An alanine in a strand of the HutD protein from Oxalobacteraceae offers a binder two things at once: a small side chain to pack against and a backbone open to hydrogen bonding. A 92-residue minibinder covers this alanine and the neighboring strands and loops, mainly with its second helix.

Target sequence: MATFIPHECQRAAPWKNGGGSTTEIAIAPLGAGFDDFDWRISLATITASGPFSSFPGIDRSLMLVDGDNVQLTLDGTRKVLLNAAQPMLWFPGEAAVVAQVKGATTDFNVMTRRDRCRHQLEKITAPGKLARRSTATLLFVAGDGSVLARGGEQQFALARYDALLLDADDAQEWRLDALQRTAVFRVDLFI

Starting binder sequence: MYRISLEPLSDETSRLTIEYPDPDGGRREREEFEIPTDTAERWRRRYGDLLDRELSEEEFDILVLLIIADMLQQPRSSGELLEFLEEYLASR

A model of the two together, with the target as the first chain:
């Protein structure tokens, strides 16, 4: 059964340094903490420049959802600018990452434990169709439109920042309907 | 003409009005339902630019599907409105 994850049920937690907040969208196994999750998907709001926490053994992808840009400096040397033209970066969780922002950004974060899970993160557009290719698939409405997701006999109304988690028993083919072009992030989780 | 409208009746209850053309011509159809005000407020936040105005057939059908899906996602979503909308889509 697909799991509907409405944005209003996603809880934000401020960072200890005051430089942002994180909203957990989904985690596996359910109830896992930072030391024992297989995968974790979250939204981060970055309001002040500063370092990221290190996550040894974790592969990460970060995609800009809202805001103009964020500059990431990896390991003190490699600079990457996330913006509308280049919104996503993959990096290992061991990397020393410092973010620089001028205005606040909202960023979509995918973490997978390297020896148990892999992920692919893709920006797709509703309306459109999706054929699944992984054990678990998460859909996240990043745009400011409503999306009707239909697969098999299931259907879901998704608004901005709602998520839908598909497991192995859910339909392989999904249709996304929308009245306007709406950005959707697709996470394929290979377990 | 296609239109879906919401108006408050009380703090607890709002009226939903659904208007669409009779496929056999002549009169347009008009149906009214009472829904919880909390539901009406949610739909106005999510679909507000589609409410209280004339819609194309495509806009109307998508809004009907969104409303059906929203009602099925709620703990208690059965009733006359859900049955009416499902019958509307089946008869198209």
């Amino acid at each position: 059964m697909a799991t509907f994850i409405p944005h209003e049920c996603q809880r934000a937690a401020p960072w200890k340094n005051g430089g942002g907040s994180t909203t957990e969208i989904a985690i596996a196994p359910l109830g896992a903490g930072f030391d024992d999750f297989d995968w974790r998907i979250s939204l981060a709001t970055i309001t002040a420049s500063g370092p990221f926490s290190s996550f040894p053994g974790i592969d990460r992808s970060l995609m800009l959802v809202d805001g103009d840009n964020v500059q990431l400096t990896l390991d003190g040397t490699r600079k990457v600018l996330l913006n509308a033209a280049q919104p996503m970066l993959w990096f290992p969780g061991e990397a020393a990452v410092v973010a620089q922002v001028k205005g606040a950004t909202t960023d979509f974060n995918v973490m997978t434990r390297r020896d148990r899970c892999r992920h692919q993160l893709e920006k797709i557009t509703a309306p459109g169709k999706l054929a699944r290719r992984s054990t678990a698939t998460l859909l996240f409405v990043a745009g400011d439109g409503s999306v009707l997701a239909r697969g098999g006999e299931q259907q879901f109304a998704l608004a901005r920042y709602d998520a839908l988690l598909l497991d192995a028993d859910d339909a392989q083919e999904w249709r996304l309907d929308a009245l306007q072009r709406t950005a959707v992030f697709r996470v394929d989780l290979f377990i | 003409m296609y239109r879906i409208s919401l108006e408050p009746l009380s703090d607890e209850t709002s009226r939903l009005t659904i208007e669409y053309p009779d496929p056999d011509g002549g009169r347009r159809e008009r149906e009214e339902f009472e829904i919880p005000t909390d539901t009406a407020e949610r739909w106005r936040r999510r679909y507000g630019d589609l409410l209280d105005r004339e819609l194309s057939e495509e806009e109307f059908d998508i809004l009907v599907l969104l409303i059906i899906a929203d009602m099925l996602q709620q703990p208690r979503s059965s009733g006359e409105l859900l049955e009416f909308l499902e019958e509307y889509l089946a008869s198209r």

All structures and binding effects here are computed, and none has been tested by experiment. In the starting design, binder residues R46 and Q73 both hydrogen-bond to the backbone of that alanine, target A157, while binder L66 and A69 rest against it. Binder L50, E59 and I62 meet target L179 in a loop. Each trial makes one or two swaps in the running best, which is initially the starting design.

## Trial 1: L66W and Q73I

Both swaps fall in binder helix 2. L66 lies against target S146, L148 and A157, while Q73 touches target F4 and F156 and bonds to the A157 backbone. The double variant is predicted to lose much of its affinity and is set aside. The model cannot place it reliably on the target. Tryptophan may be too bulky, and isoleucine cannot make a side-chain hydrogen bond, but the two effects cannot be separated.

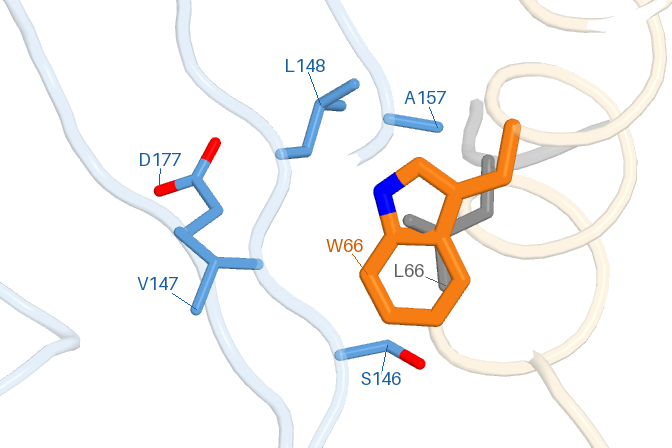
L66W, with the old side chain in gray, the new one in orange, and target S146, V147, L148, A157 and D177 in blue. Each close-up shows one of several predicted models, with close polar atoms joined by dashes; the discussion ignores those that don't recur across predictions.

## Trial 2: I68V

Binder I68, in helix 2, only grazes target Q155. I68V, when placed in the running best, leaves predicted binding about where it was and is not kept. Valine grazes the same residue, so the extra carbon of isoleucine probably contributes little.

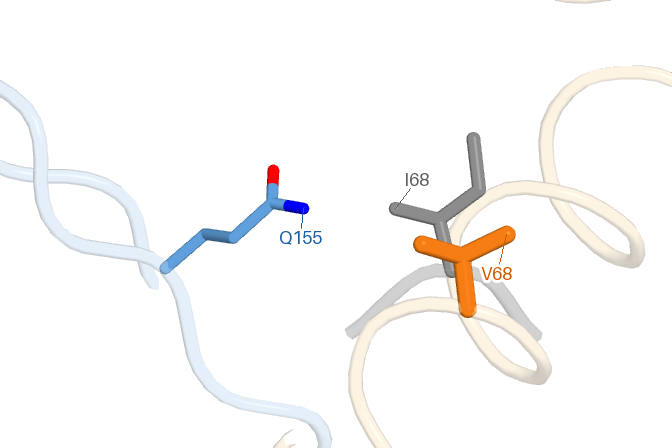
I68V beside target Q155.

## Trial 3: E59Q

Binder E59, in helix 2, rests against target L179, and this swap removes its charge while preserving its size. For the E59Q variant, the computed affinity holds steady, and the running best is unchanged. Glutamine makes the same contact, which suggests that the charge matters little here.

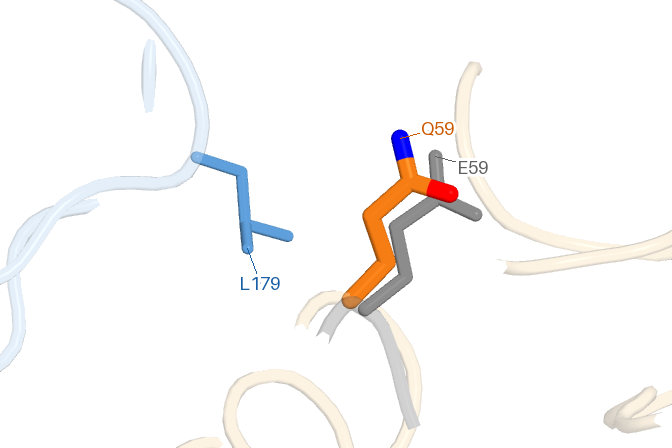
E59Q beside target L179.

## Trial 4: Y47F

This swap removes the hydroxyl from binder Y47, a helix 1 residue touching target S146. In the model, Y47F seems to leave affinity intact, and tyrosine stays. Phenylalanine touches both S146 and A157 of the target, so the ring alone appears sufficient.

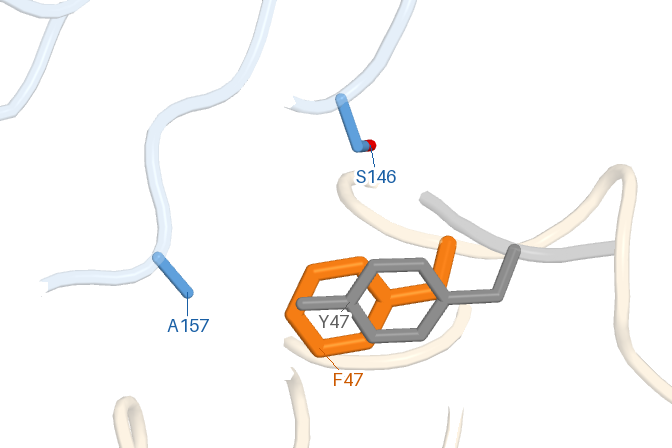
Y47F with target S146 and A157.

## Trial 5: E59Q and L65G

In binder helix 2, E59 meets target L179 and L65 meets target L148. The E59Q and L65G variant is predicted to gain affinity and becomes the running best. Q59 keeps its contact, G65 hardly reaches L148, and binder R46 loses its hydrogen bond to the target A157 backbone.

Because E59Q alone is neutral, the gain probably comes from L65G or from the combination. The contacts do not explain it, although removing the leucine might let the helix settle differently.

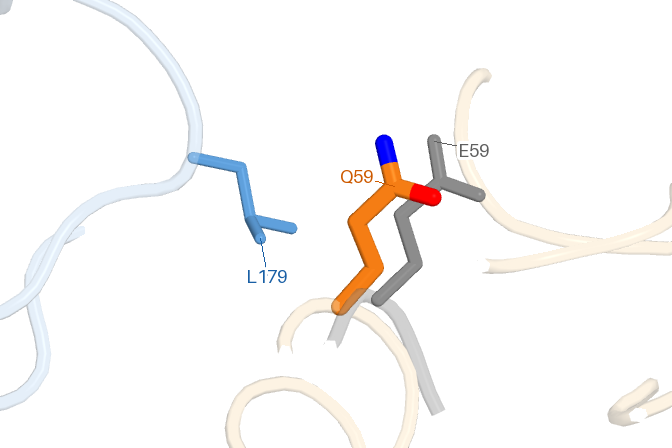
E59Q, one of the paired swaps, with target L179.

## Trial 6: A69S

Binder A69, in helix 2, sits against the target strand at Q155, F156 and A157. A69S, when placed in the running best, shifts predicted binding unfavorably, so alanine stays. Serine keeps these contacts and adds a hydrogen bond to Q155. That bond may not repay the cost of pulling a hydroxyl out of water into a snug space.

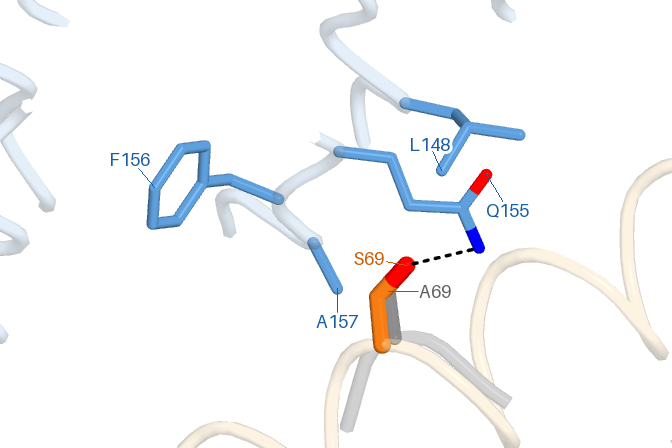
A69S with target L148, Q155, F156 and A157.

## Trial 7: I62V and A69G

Two side chains in binder helix 2 each lose a carbon: I62, which touches target L179, and A69, which touches target Q155, F156 and A157. For this variant, the predicted affinity declines sharply, and neither swap is kept. No dependable bound structure emerges. Glycine may leave a gap and loosen the helix, though this trial alone cannot assign the loss to either swap.

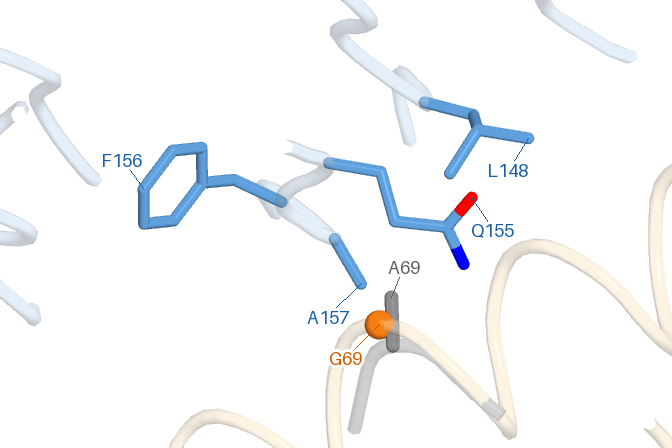
A69G with target L148, Q155, F156 and A157.

## Trial 8: R46V and Q73Y

Binder R46, in helix 1, now forms salt bridges with target E8 and D162, touches A159 and makes a backbone hydrogen bond to S146. Binder Q73 contacts target F4 and F156 and bonds to the A157 backbone. Together, R46V and Q73Y seem to diminish modeled affinity greatly, and both are dropped. The variant's position on the target is uncertain. Valine cannot form salt bridges and tyrosine is unlikely to reproduce glutamine's bonding geometry, so either could be responsible.

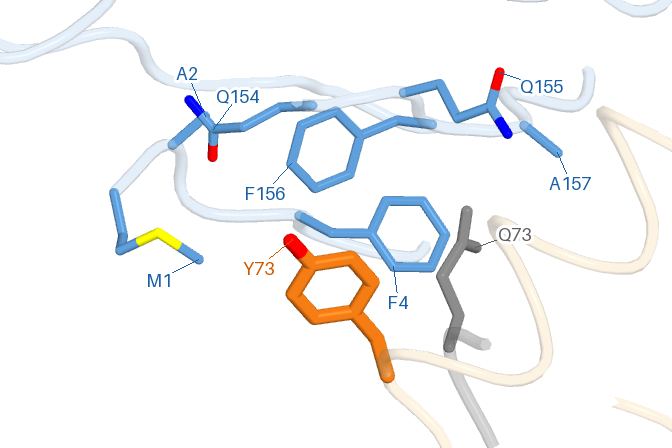
Q73Y with target M1, A2, F4, Q154, Q155, F156 and A157.

## Trial 9: D70E

Binder D70, in helix 2, makes only glancing contact with target A157. The D70E variant is expected to gain affinity and becomes the running best. Glutamate's contact is just as faint, so the interface offers no clear explanation. Aspartate is a poor helix former, and replacing it may steady helix 2.

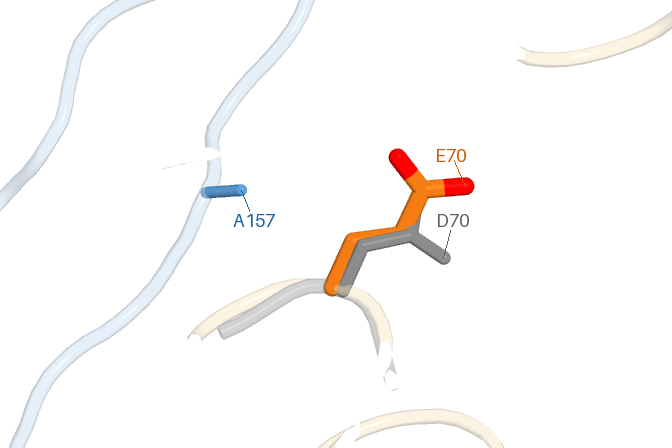
D70E near target A157.

## Trial 10: L50F

L50 lies in a binder loop and leans on target L179. L50F, when placed in the running best, shifts predicted binding strongly for the better and is carried forward. Phenylalanine keeps the contact, and binder L63 and L66 now reach L179 as well. The larger ring probably helps close a hydrophobic cluster around this target leucine.

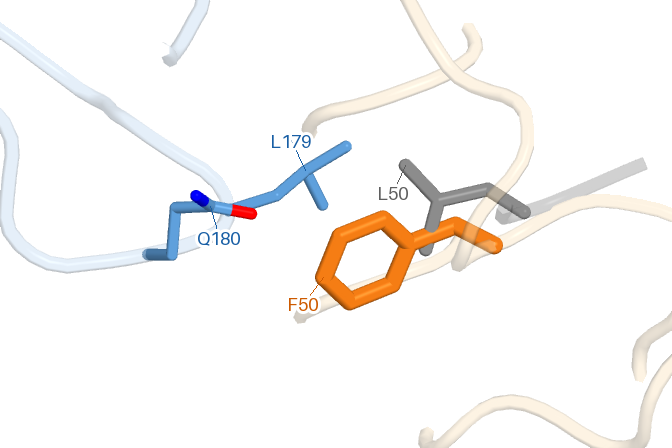
L50F with target L179 and Q180.

## Trial 11: I62V

Binder I62, in helix 2, now contacts target D177, A178 and L179. For the I62V variant, the computed affinity holds steady, and isoleucine stays. Valine reaches the same residues, although binder Q59 loses touch with L179. This tolerance points toward A69G as the main liability in trial 7, with the caution that the surrounding design has since changed.

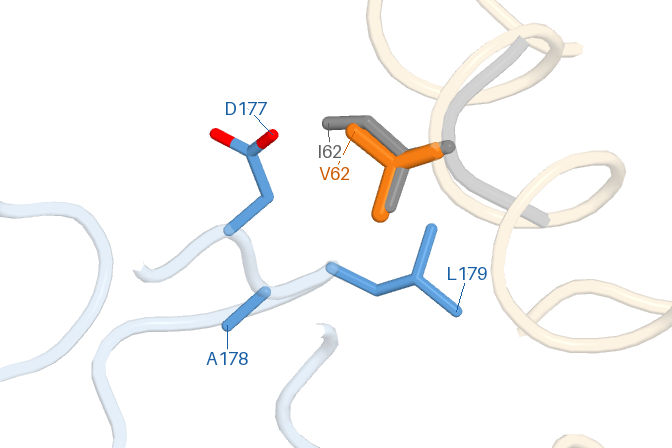
I62V with target D177, A178 and L179.

## Trial 12: F50R and Q59W

Binder F50 in the loop and Q59 in helix 2 both rest on target L179. In the model, F50R with Q59W seems to diminish affinity, and the pair is discarded. Both new side chains still touch L179, and arginine adds a hydrogen bond to its backbone. A charged group may suit the hydrophobic cluster poorly, but the bulk of tryptophan could also contribute.

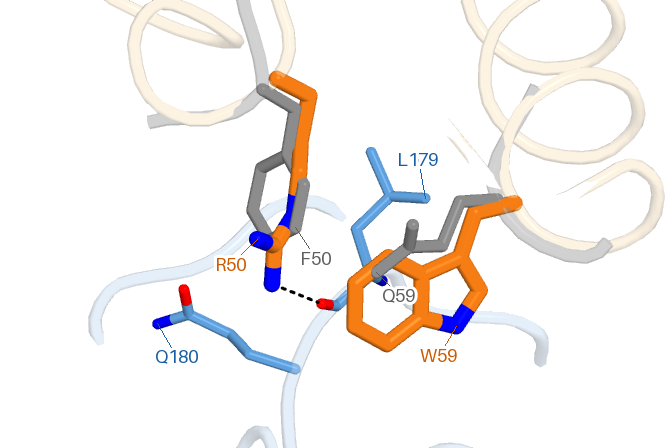
F50R and Q59W with target L179 and Q180.

## Trial 13: G65F and Q73A

In binder helix 2, G65 scarcely meets target L148, while Q73 touches target F4 and A157 and bonds to the latter's backbone. The G65F and Q73A variant is predicted to lose a great deal of affinity and is not kept. F65 rests against L148, but A73 has no lasting target contact. Binder R46, Q59 and L66 also lose contact with target A159, L179 and V147, respectively. The missing hydrogen bond, a ring that displaces the helix, or both could account for the loss.

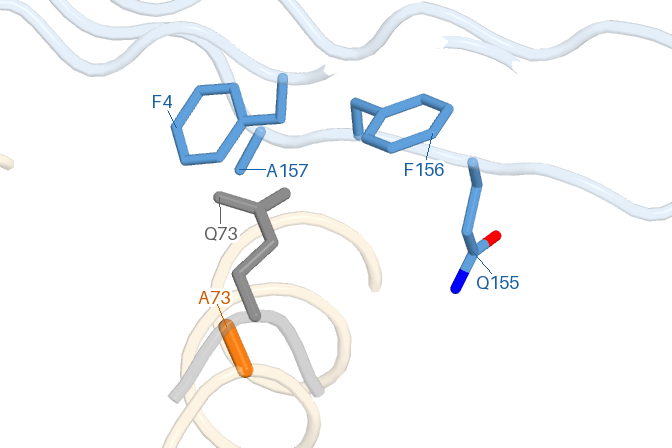
Q73A with target F4, Q155, F156 and A157.

## Trial 14: E70Y

Binder E70, in helix 2, just brushes target A157. E70Y, when placed in the running best, leaves modeled binding essentially unchanged, so glutamate stays. Tyrosine makes the same marginal contact, suggesting that this position needs no negative charge.

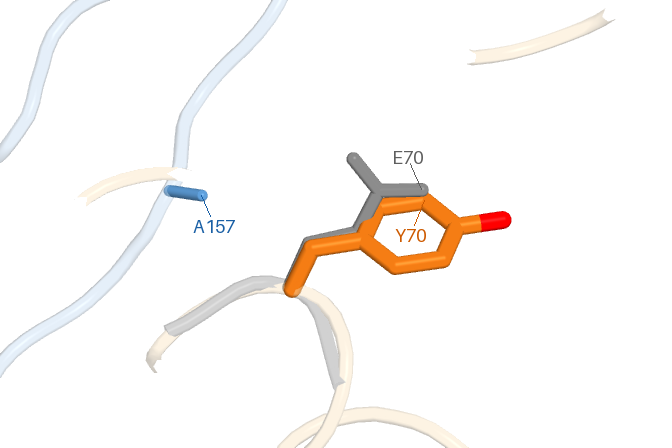
E70Y near target A157.

## Trial 15: E87A

Binder E87 sits in helix 3 and has no consistent contact with the target. For the E87A variant, the predicted affinity holds steady, and the swap is not adopted. Alanine makes no lasting contact either, as expected outside the interface.

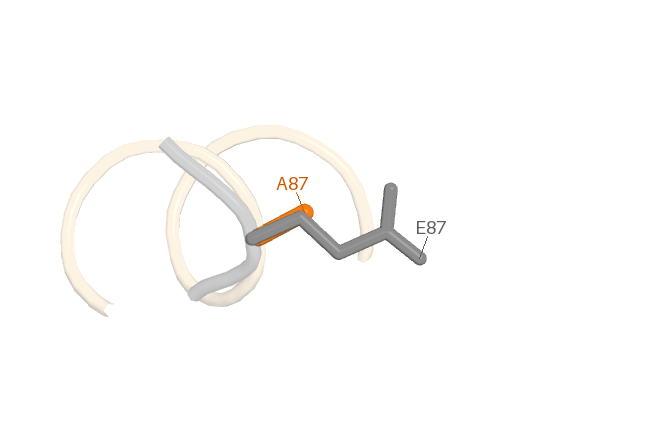
E87A, with no target residue close enough to be drawn.

## Trial 16: E70W

Tryptophan replaces binder E70, the helix 2 residue that skims target A157. E70W seems to leave computed affinity intact, and the running best stands. Tryptophan also only skims A157, while a new salt bridge between binder R42 and target E8 brings no evident benefit. The similar results for glutamate, tyrosine and tryptophan suggest that the gain in trial 9 comes from removing aspartate.

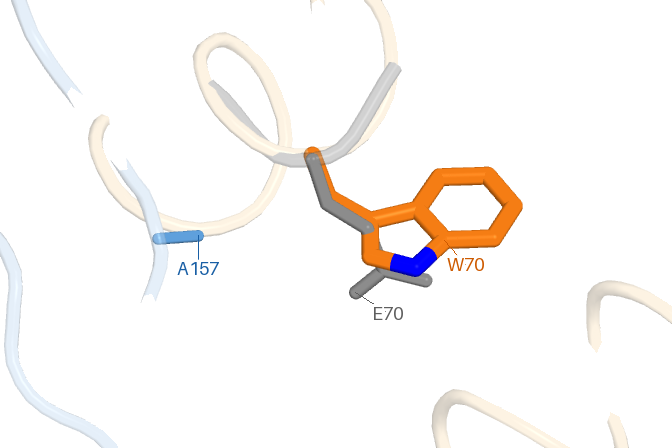
E70W near target A157.

## The overall best and what the target favors

The overall best is the design from trial 10, which carries L50F, E59Q, L65G and D70E. It is predicted to bind far better than the starting design, and its interface is modeled with confidence.

Final binder sequence: MYRISLEPLSDETSRLTIEYPDPDGGRREREEFEIPTDTAERWRRRYGDFLDRELSEEQFDILVGLIIAEMLQQPRSSGELLEFLEEYLASR

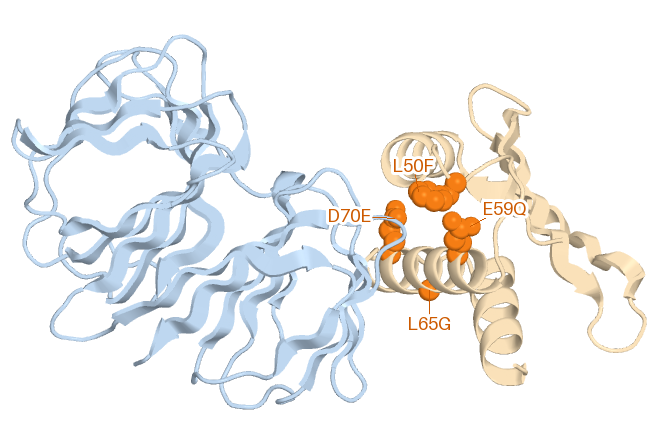
The whole final complex, with the target in pale blue, the binder in pale orange and the side chains that differ from the start as orange spheres.

The predictions favor a binder that holds two patches of HutD. Around target L179, they favor a largely hydrophobic cluster of binder F50, I62, L63 and L66. Phenylalanine is much preferred to leucine at position 50, valine is tolerated at 62, and either glutamate or glutamine can sit at neighboring position 59.

Along the target strand from Q155 to A157, they favor binder L66, a small nonpolar alanine at 69, and a glutamine at 73 that bonds to the A157 backbone, with binder R46 beside target A159. The case for keeping R46, L66 and Q73 rests on their contacts and on paired swaps only. Glycine appears to suit binder position 65, and position 70 accepts several replacements for aspartate.

The predictions argue against serine at binder position 69 and, less directly, against glycine at 69, replacing Q73, large rings at 59, 65 or 66, and arginine at 50. On this surface, an added hydrogen bond is no guarantee of better predicted binding.